# Mutating a minibinder against Sphingomonas MutT

The binder covered a patch of loops and short strand segments on the DNA mismatch repair protein MutT from Sphingomonas. This surface mixed nonpolar side chains with charged ones and offered backbone groups for hydrogen bonding.

Target sequence: MTAVPCPPPPSPSAPPPPSGGGSGRTPRPAARILLVDGENRVLMFRFTPDDRPPLWCTPGGAVDPGESYAAAARRELWEEVGLDMDCGPEVARRVVDFRTFEGVEVTADERYFRVDIETCDVAAGGLTDQERKLLVGHRWFSRNDIAGHDELLYPADLVELLDATERRHAG

Starting minibinder, 68 residues: MRYVRVPLSLLIEIFEAALEYLKRNPDAKNPQIRIVLKLLNRLIIKGFDARVTEEEYRMMMEAYRRVQ

Structure prediction before any mutation:
């Protein structure tokens, strides 16, 4: 059972406030995975941060130094889900400003990868102690689950993103 | 275009009040409340105070009044 915390990346928008001792946000390159099963559901992980209501994120995380976005996507998929697969080409990009759970203001440069599978049991990978404290579970969401969401979801345009990246399986 | 600054804490308060209302009223069809929840979702996950249009502000405050 893989559980990897994912600080919620923000939506695009408002200019950053100036910080007390300086300016600018820390750059944060990241890879995210739209992992879709044979029932057209997407995998989401649930987090309970202290400064926001519970929220759900796609698998993914920061790109390590010297690592490509594609390599990061493959590594994060293994670490968080237990699947070792090439994630294919980048299918979307989001550059967003957000405040991490630790209060760090970042500019995230997120690249999305779509992985289609039949079934998957989420399995444990490597977790930090911080990741364990924040992560409380995972769930496969249908389109209806996403459209009627009762907790925060990241990315906020998940349905649009899934529809735009869908392949030849539409009726 | 005019914008209203909304504190993150108020965004969260409205979001949670709207969710509690929907839990109490599971059969209610509330498209305006659902639209506001999607807006609030987009804003809250950023972790900052939001700048919203006057129309967006009116929509979220009207929803807030309705769910209290």
């Amino acid at each position: 059972m893989t559980a990897v915390p994912c600080p919620p990346p923000p939506s695009p928008s408002a200019p950053p406030p100036p910080s007390g001792g300086g300016s600018g946000r820390t750059p944060r390159p990241a890879a995210r995975i739209l992992l879709v099963d044979g029932e057209n559901r997407v995998l989401m992980f649930r987090f309970t941060p202290d400064d926001r209501p519970p929220l759900w994120c796609t698998p993914g995380g920061a790109v390590d130094p010297g690592e490509s976005y594609a390599a990061a996507a493959r590594r994060e998929l293994w670490e968080e889900v237990g699947l070792d697969m090439d994630c294919g080409p980048e299918v979307a990009r989001r550059v967003v400003d957000f405040r991490t759970f630790e209060g760090v203001e970042v500019t995230a440069d997120e690249r999305y990868f779509r992985v289609d599978i039949e079934t998957c049991d989420v399995a444990a990978g490597g977790l930090t102690d911080q990741e364990r404290k924040l992560l409380v579970g995972h769930r496969w969401f249908s389109r209806n689950d996403i459209a009627g969401h009762d907790e925060l979801l990241y990315p906020a345009d998940l349905v649009e993103l899934l529809d735009a990246t869908e392949r030849r399986h539409a009726g | 275009m005019r914008y209203v600054r909304v504190p993150l804490s108020l965004l969260i308060e409205i979001f949670e009040a709207a969710l509690e209302y929907l839990k109490r009223n599971p059969d209610a069809k509330n498209p305006q409340i659902r639209i506001v929840l999607k807006l609030l979702n987009r804003l809250i996950i950023k972790g900052f105070d939001a700048r919203v249009t006057e129309e967006e502000y009116r929509m979220m405050m009207e929803a807030y009044r309705r769910v209290q």

At the start, the binder's first two helices lay against the target's loop around Pro53 and its stretch from Asp150 to Ala156. The end of helix 2 and the following loop reached the target strand carrying Asp97, Phe98 and Arg99. Each mutant was made from the running best binder and compared with it. All structures, and every gain, loss or tie described here, came from computation rather than measurement.

1. K38L with N41Q was predicted to bind worse than the starting design. Both sat in helix 2, where position 38 had no steady target contact before or after. Gln41 still touched target Leu152 but lost the hydrogen bond from Asn41 to the backbone of target Leu153. The longer amide may have been misplaced, though its effect was not isolated.

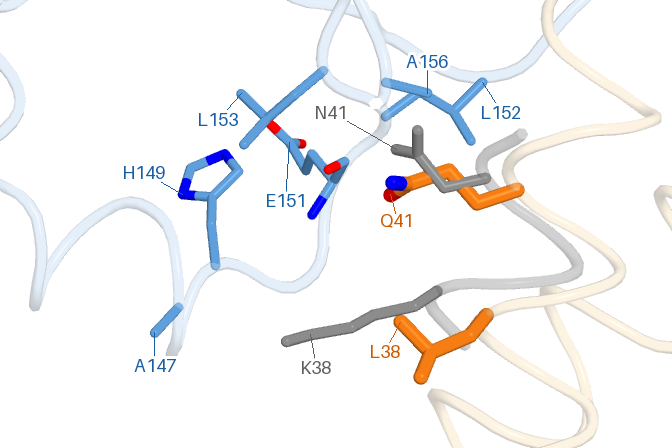
N41Q and K38L, with old side chains in gray, new ones in orange and target residues, including Leu152 and Leu153, in blue. The close-ups each come from a single predicted structure, whose polar contacts are dashed; only those that persist from model to model count as bonds in the text.

2. I12R, in helix 1, had a strongly negative predicted effect. Arginine kept the isoleucine's contact with target Pro53 and added a hydrogen bond to the backbone of target Asp51, but the binder shifted. A long, charged side chain may have been hard to fit in the original arrangement.

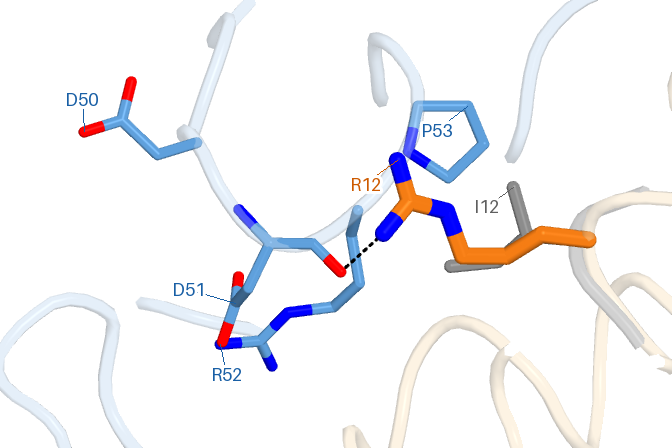
I12R with target Asp50, Asp51, Arg52 and Pro53.

3. E16Y with K46R was predicted to bind better and became the running best. In helix 1, Tyr16 lay against target Pro53 as the glutamate had. In helix 2, Arg46 kept the backbone-to-backbone hydrogen bond with target Arg99, and binder Ile44 newly reached Pro53. Aromatic rings often sit well on proline, but either mutation could have supplied the gain.

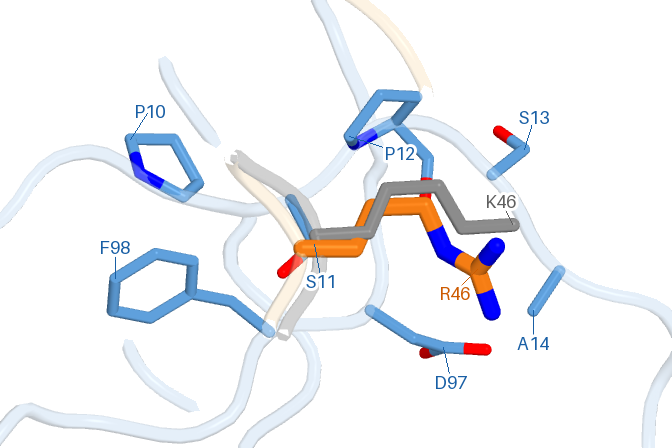
K46R with target Asp97, Phe98 and Pro10 through Ala14.

4. For Y16E with F48W, the predicted effect was strongly negative. Binder Tyr16 had covered target Pro53, while Phe48, in the loop, had nestled among target Arg25, Asp97, Phe98, Arg99 and Glu105. The mutant could not be placed reliably. Since the starting design had tolerated Glu16, the bulkier tryptophan was the likelier cause.

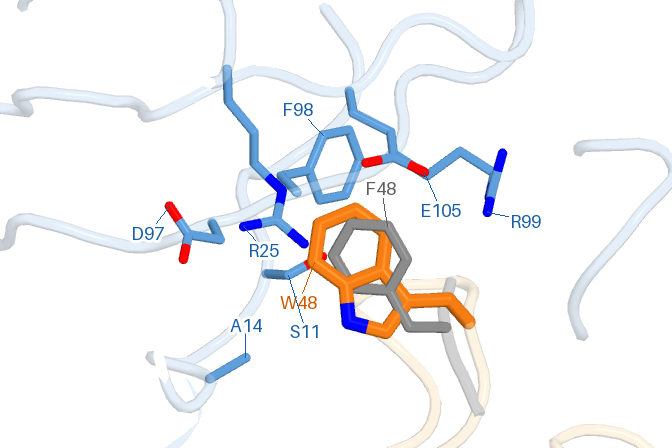
F48W, laid onto the earlier design's pose, with target Arg25, Asp97, Phe98, Arg99 and Glu105.

5. L43K with I45H, both in helix 2, was predicted to bind worse. Neither residue at 43 made lasting contact with the target. His45 retained the isoleucine's backbone hydrogen bond to target Arg52 and its contact with target Tyr154, but lost target Leu152. A polar ring may have suited that nonpolar neighbor poorly.

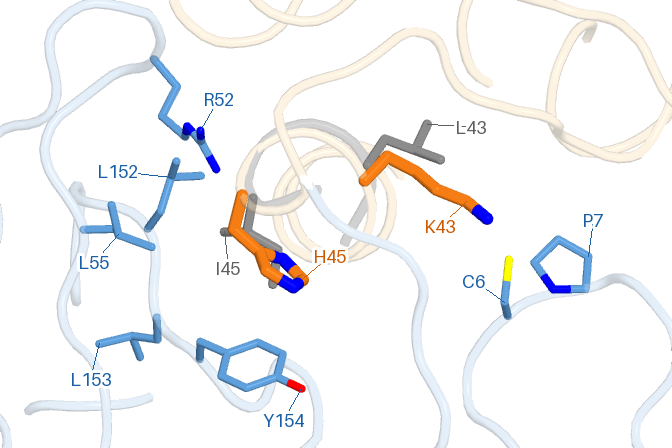
I45H and L43K with target Arg52, Leu55, Leu152 and Tyr154.

6. The pair I44W and I45M was predicted to bind far worse. These helix 2 isoleucines had shared target Leu152, with Ile44 also touching target Pro53 and Ile45 target Tyr154. No dependable complex emerged for the mutant. Crowding was plausible, but could not be pinned on either mutation.

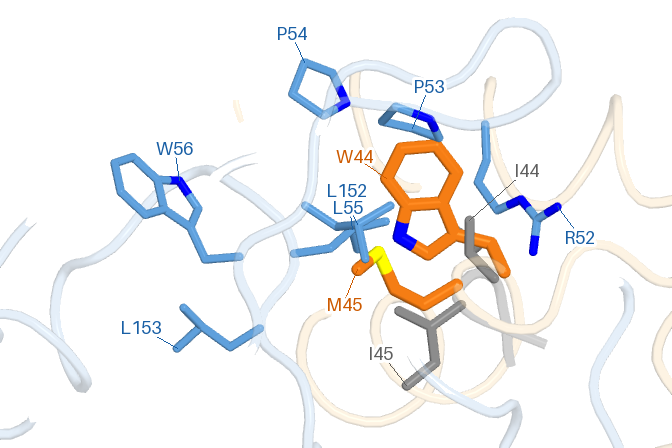
I45M and I44W, superimposed on the earlier design's pose, with target Arg52, Pro53 and Leu152.

7. Combining F15Q and G47A had a large negative predicted effect. Phe15, in helix 1, had rested on target Leu152, and the backbone of Gly47, in the binder's loop, had hydrogen-bonded to target Arg99. The mutant's placement was uncertain. Glutamine may have removed useful nonpolar surface, or alanine may have resisted a turn that glycine allowed.

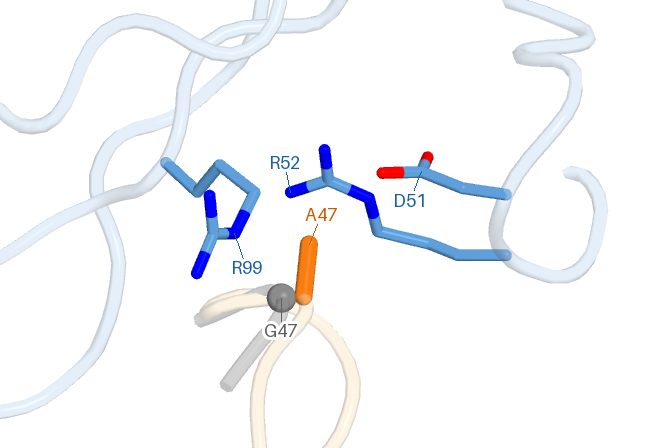
G47A, laid onto the earlier design's pose, with target Asp51, Arg52 and Arg99.

8. With I12Y and F48N, the design was predicted to bind much worse. Binder Ile12 had touched target Pro53, and binder Phe48 the patch around target Phe98. No trustworthy pose remained to show whether extra bulk in helix 1 or a small polar residue in the loop mattered more.

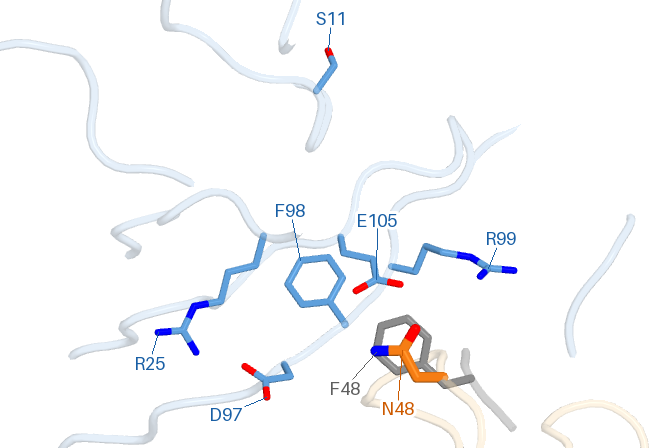
F48N with target Arg25, Asp97, Phe98, Arg99 and Glu105.

9. The predicted effect of N41F with R42I, in helix 2, was strongly negative. Asn41 had hydrogen-bonded to target Leu153 and Arg42 had leaned on target Ala156, whereas the mutant found no convincing position. A phenylalanine side chain cannot make that bond, which may have contributed.

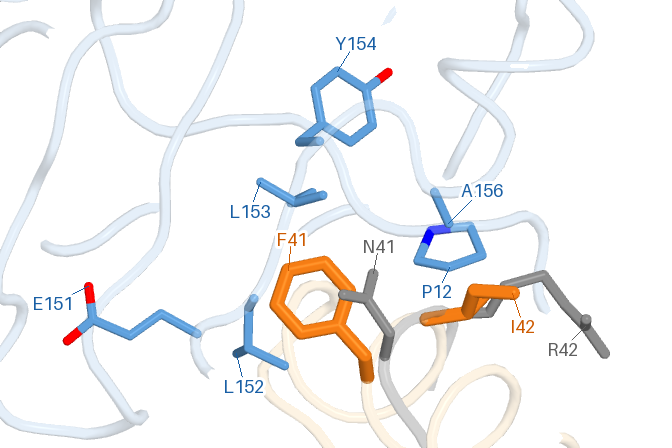
N41F and R42I, overlaid on the earlier design's pose, with target Leu152, Leu153 and Ala156.

10. I44F alone was predicted to bind far worse. Binder Ile44 had bridged target Pro53 and Leu152, and with phenylalanine there the complex could not be modelled with confidence. Together with the tryptophan in mutant 6, this suggested too little room for an aromatic ring.

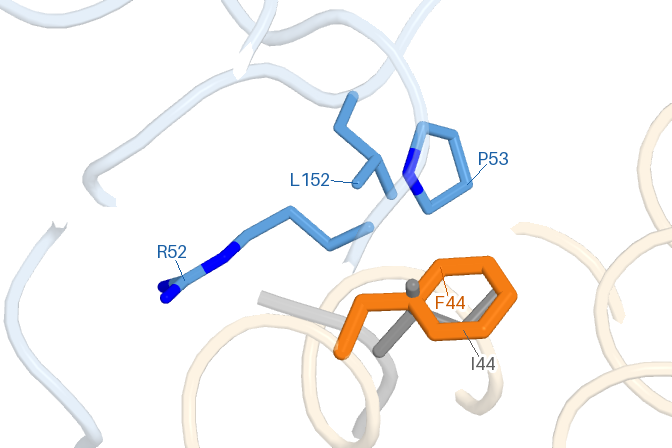
I44F with target Arg52, Pro53 and Leu152.

11. F15W had a positive predicted effect and joined the running best. In helix 1, Phe15 had touched only target Leu152 in the previous best, while Trp15 also reached target Glu151. The broader ring probably covered more of this surface while preserving the nonpolar contact.

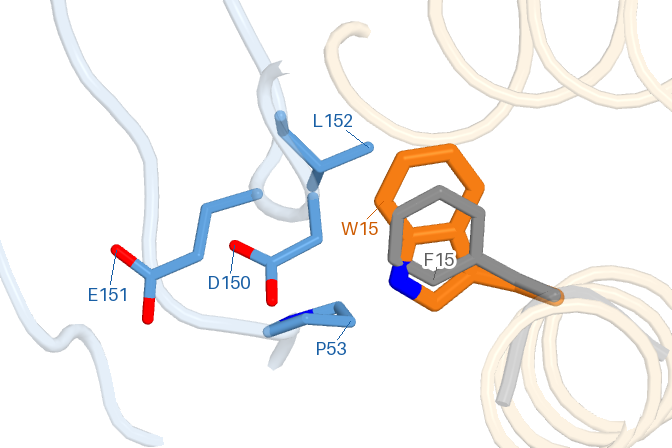
F15W with target Pro53, Asp150, Glu151 and Leu152.

12. N41H was predicted to bind much worse. Histidine kept both the contact with target Leu152 and the hydrogen bond to target Leu153, and also pressed against the latter. However, binder Trp15, Leu19 and Ile44 lost touch with target Glu151, Asp150 and Leu152, respectively. Fitting the ring apparently came at the expense of the surrounding interface.

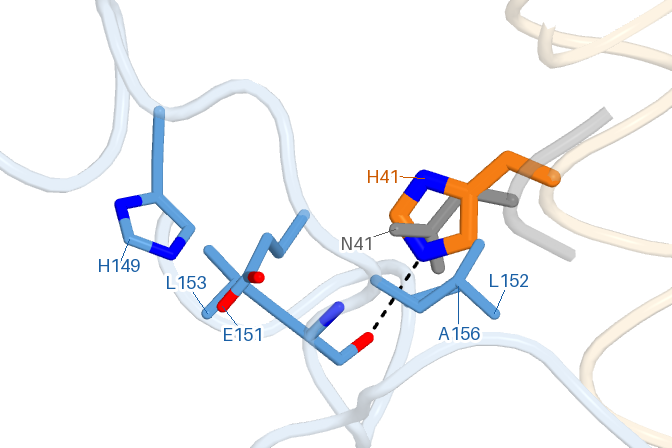
N41H with target His149, Glu151, Leu152 and Leu153.

13. I45V with F48L was predicted to bind better, and both were carried forward. In helix 2, Val45 kept the backbone hydrogen bond to target Arg52 and contacts with target Leu152 and Tyr154, giving up target Leu55. In the loop, Leu48 left target Arg25 but held the rest of its patch. Smaller nonpolar residues may have settled more easily, though the contacts alone did not explain the gain.

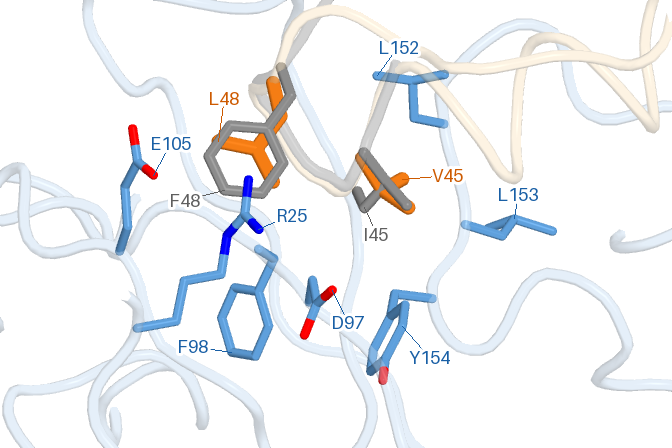
F48L and I45V with target Arg25, Phe98, Glu105, Leu152 and Tyr154.

14. N41I with L48H had a strongly negative predicted effect and left no reliable pose. Isoleucine lacked the amide that had bonded to target Leu153, while histidine put a polar ring where leucine had met target Phe98 and its neighbors. Either could have been responsible.

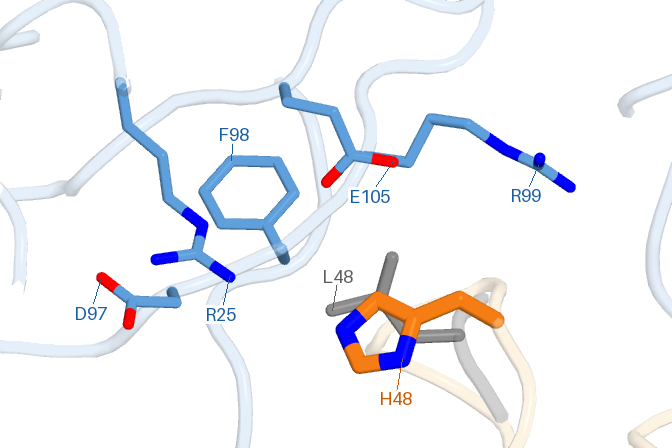
L48H with target Arg25, Asp97, Phe98, Arg99 and Glu105.

15. The N41D mutant was predicted to bind far worse, and its position on the target was unresolved. Aspartate matches asparagine in size, but its charged side chain cannot donate a hydrogen bond. It may have forfeited the link to target Leu153 or been repelled by target Glu151.

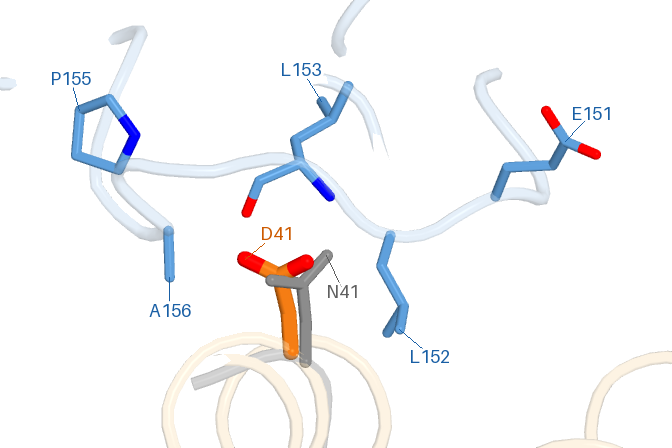
N41D, laid onto the earlier design's pose, with target Glu151, Leu152 and Leu153.

16. For L8M, the predicted effect was about neutral, and the running best kept its leucine. In helix 1, Leu8 had only grazed target Asp51, and Met8 merely brushed target Asp51 and Arg52. This position seemed too peripheral for a mild swap to matter.

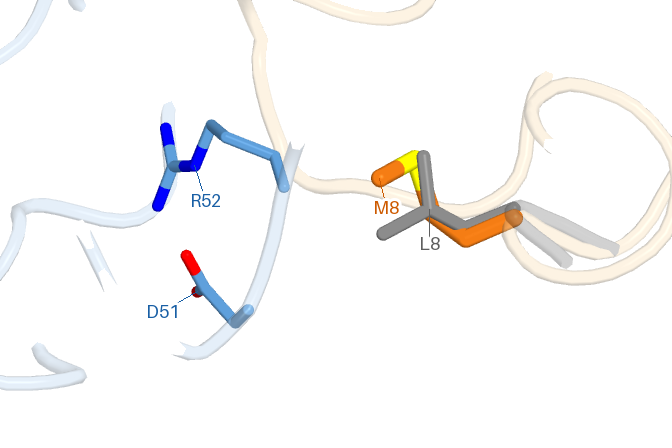
L8M with target Asp51 and Arg52.

17. V45E with L48E was predicted to bind far worse. Binder Glu45 kept target Tyr154 but lost target Leu152 and the hydrogen bond to target Arg52. Binder Glu48 traded the leucine's packing for a salt bridge with target Arg25, close to the like-charged target Glu105. Binder Asn41 gained packing and a backbone hydrogen bond with Tyr154, but binder Arg42, Ile44 and Arg46 lost target Ala156, Pro53 and Val96, respectively, and Arg46 approached the positive Arg25. Lost packing and repulsion probably outweighed the new bonds.

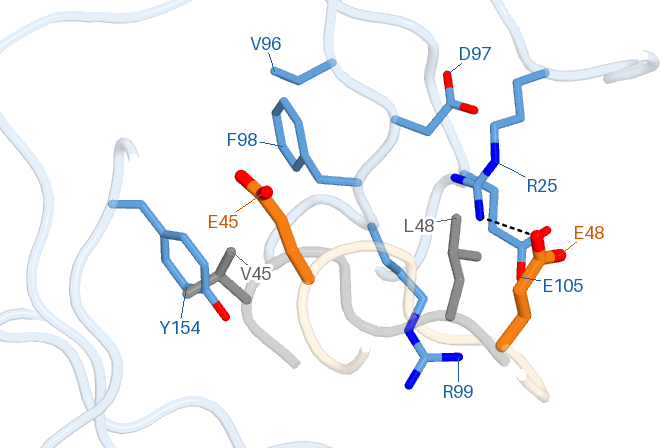
V45E and L48E with target Arg25, Val96, Phe98, Glu105 and Tyr154.

The best design overall was mutant 13, carrying F15W, E16Y, I45V, K46R and F48L. It was predicted to bind far better than the start, with a confidently modelled interface.

Final sequence: MRYVRVPLSLLIEIWYAALEYLKRNPDAKNPQIRIVLKLLNRLIVRGLDARVTEEEYRMMMEAYRRVQ

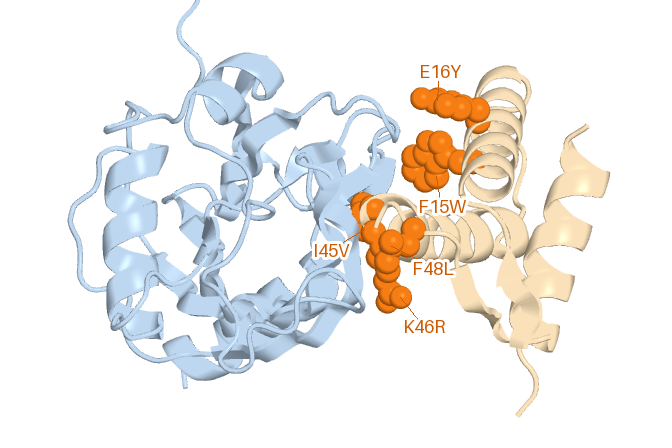
The final complex, with the target in pale blue, the binder in pale orange and side chains that differ from the start as orange spheres.

The predictions favored compact nonpolar side chains at the heart of the interface: binder Ile44 between target Pro53 and Leu152, Val45 against target Leu152 and Tyr154, and Leu48 beside target Phe98. Along helix 1, they favored Trp15 over target Glu151 and Leu152, with Ile12 and Tyr16 on target Pro53. Binder Asn41, hydrogen-bonded to the backbone of target Leu153, was preferred in every comparison, and the backbones of binder Val45 and Arg46 added bonds to target Arg52 and Arg99. Of the retained mutations, only F15W was tested alone, so the others were supported as pairs.

On the binder, the predictions disfavored aromatic bulk at 44, arginine at 12 and, in paired mutants, polar or acidic residues at 45 and 48 or tryptophan at 48. A new hydrogen bond or salt bridge brought no predicted benefit when the surrounding fit was disturbed.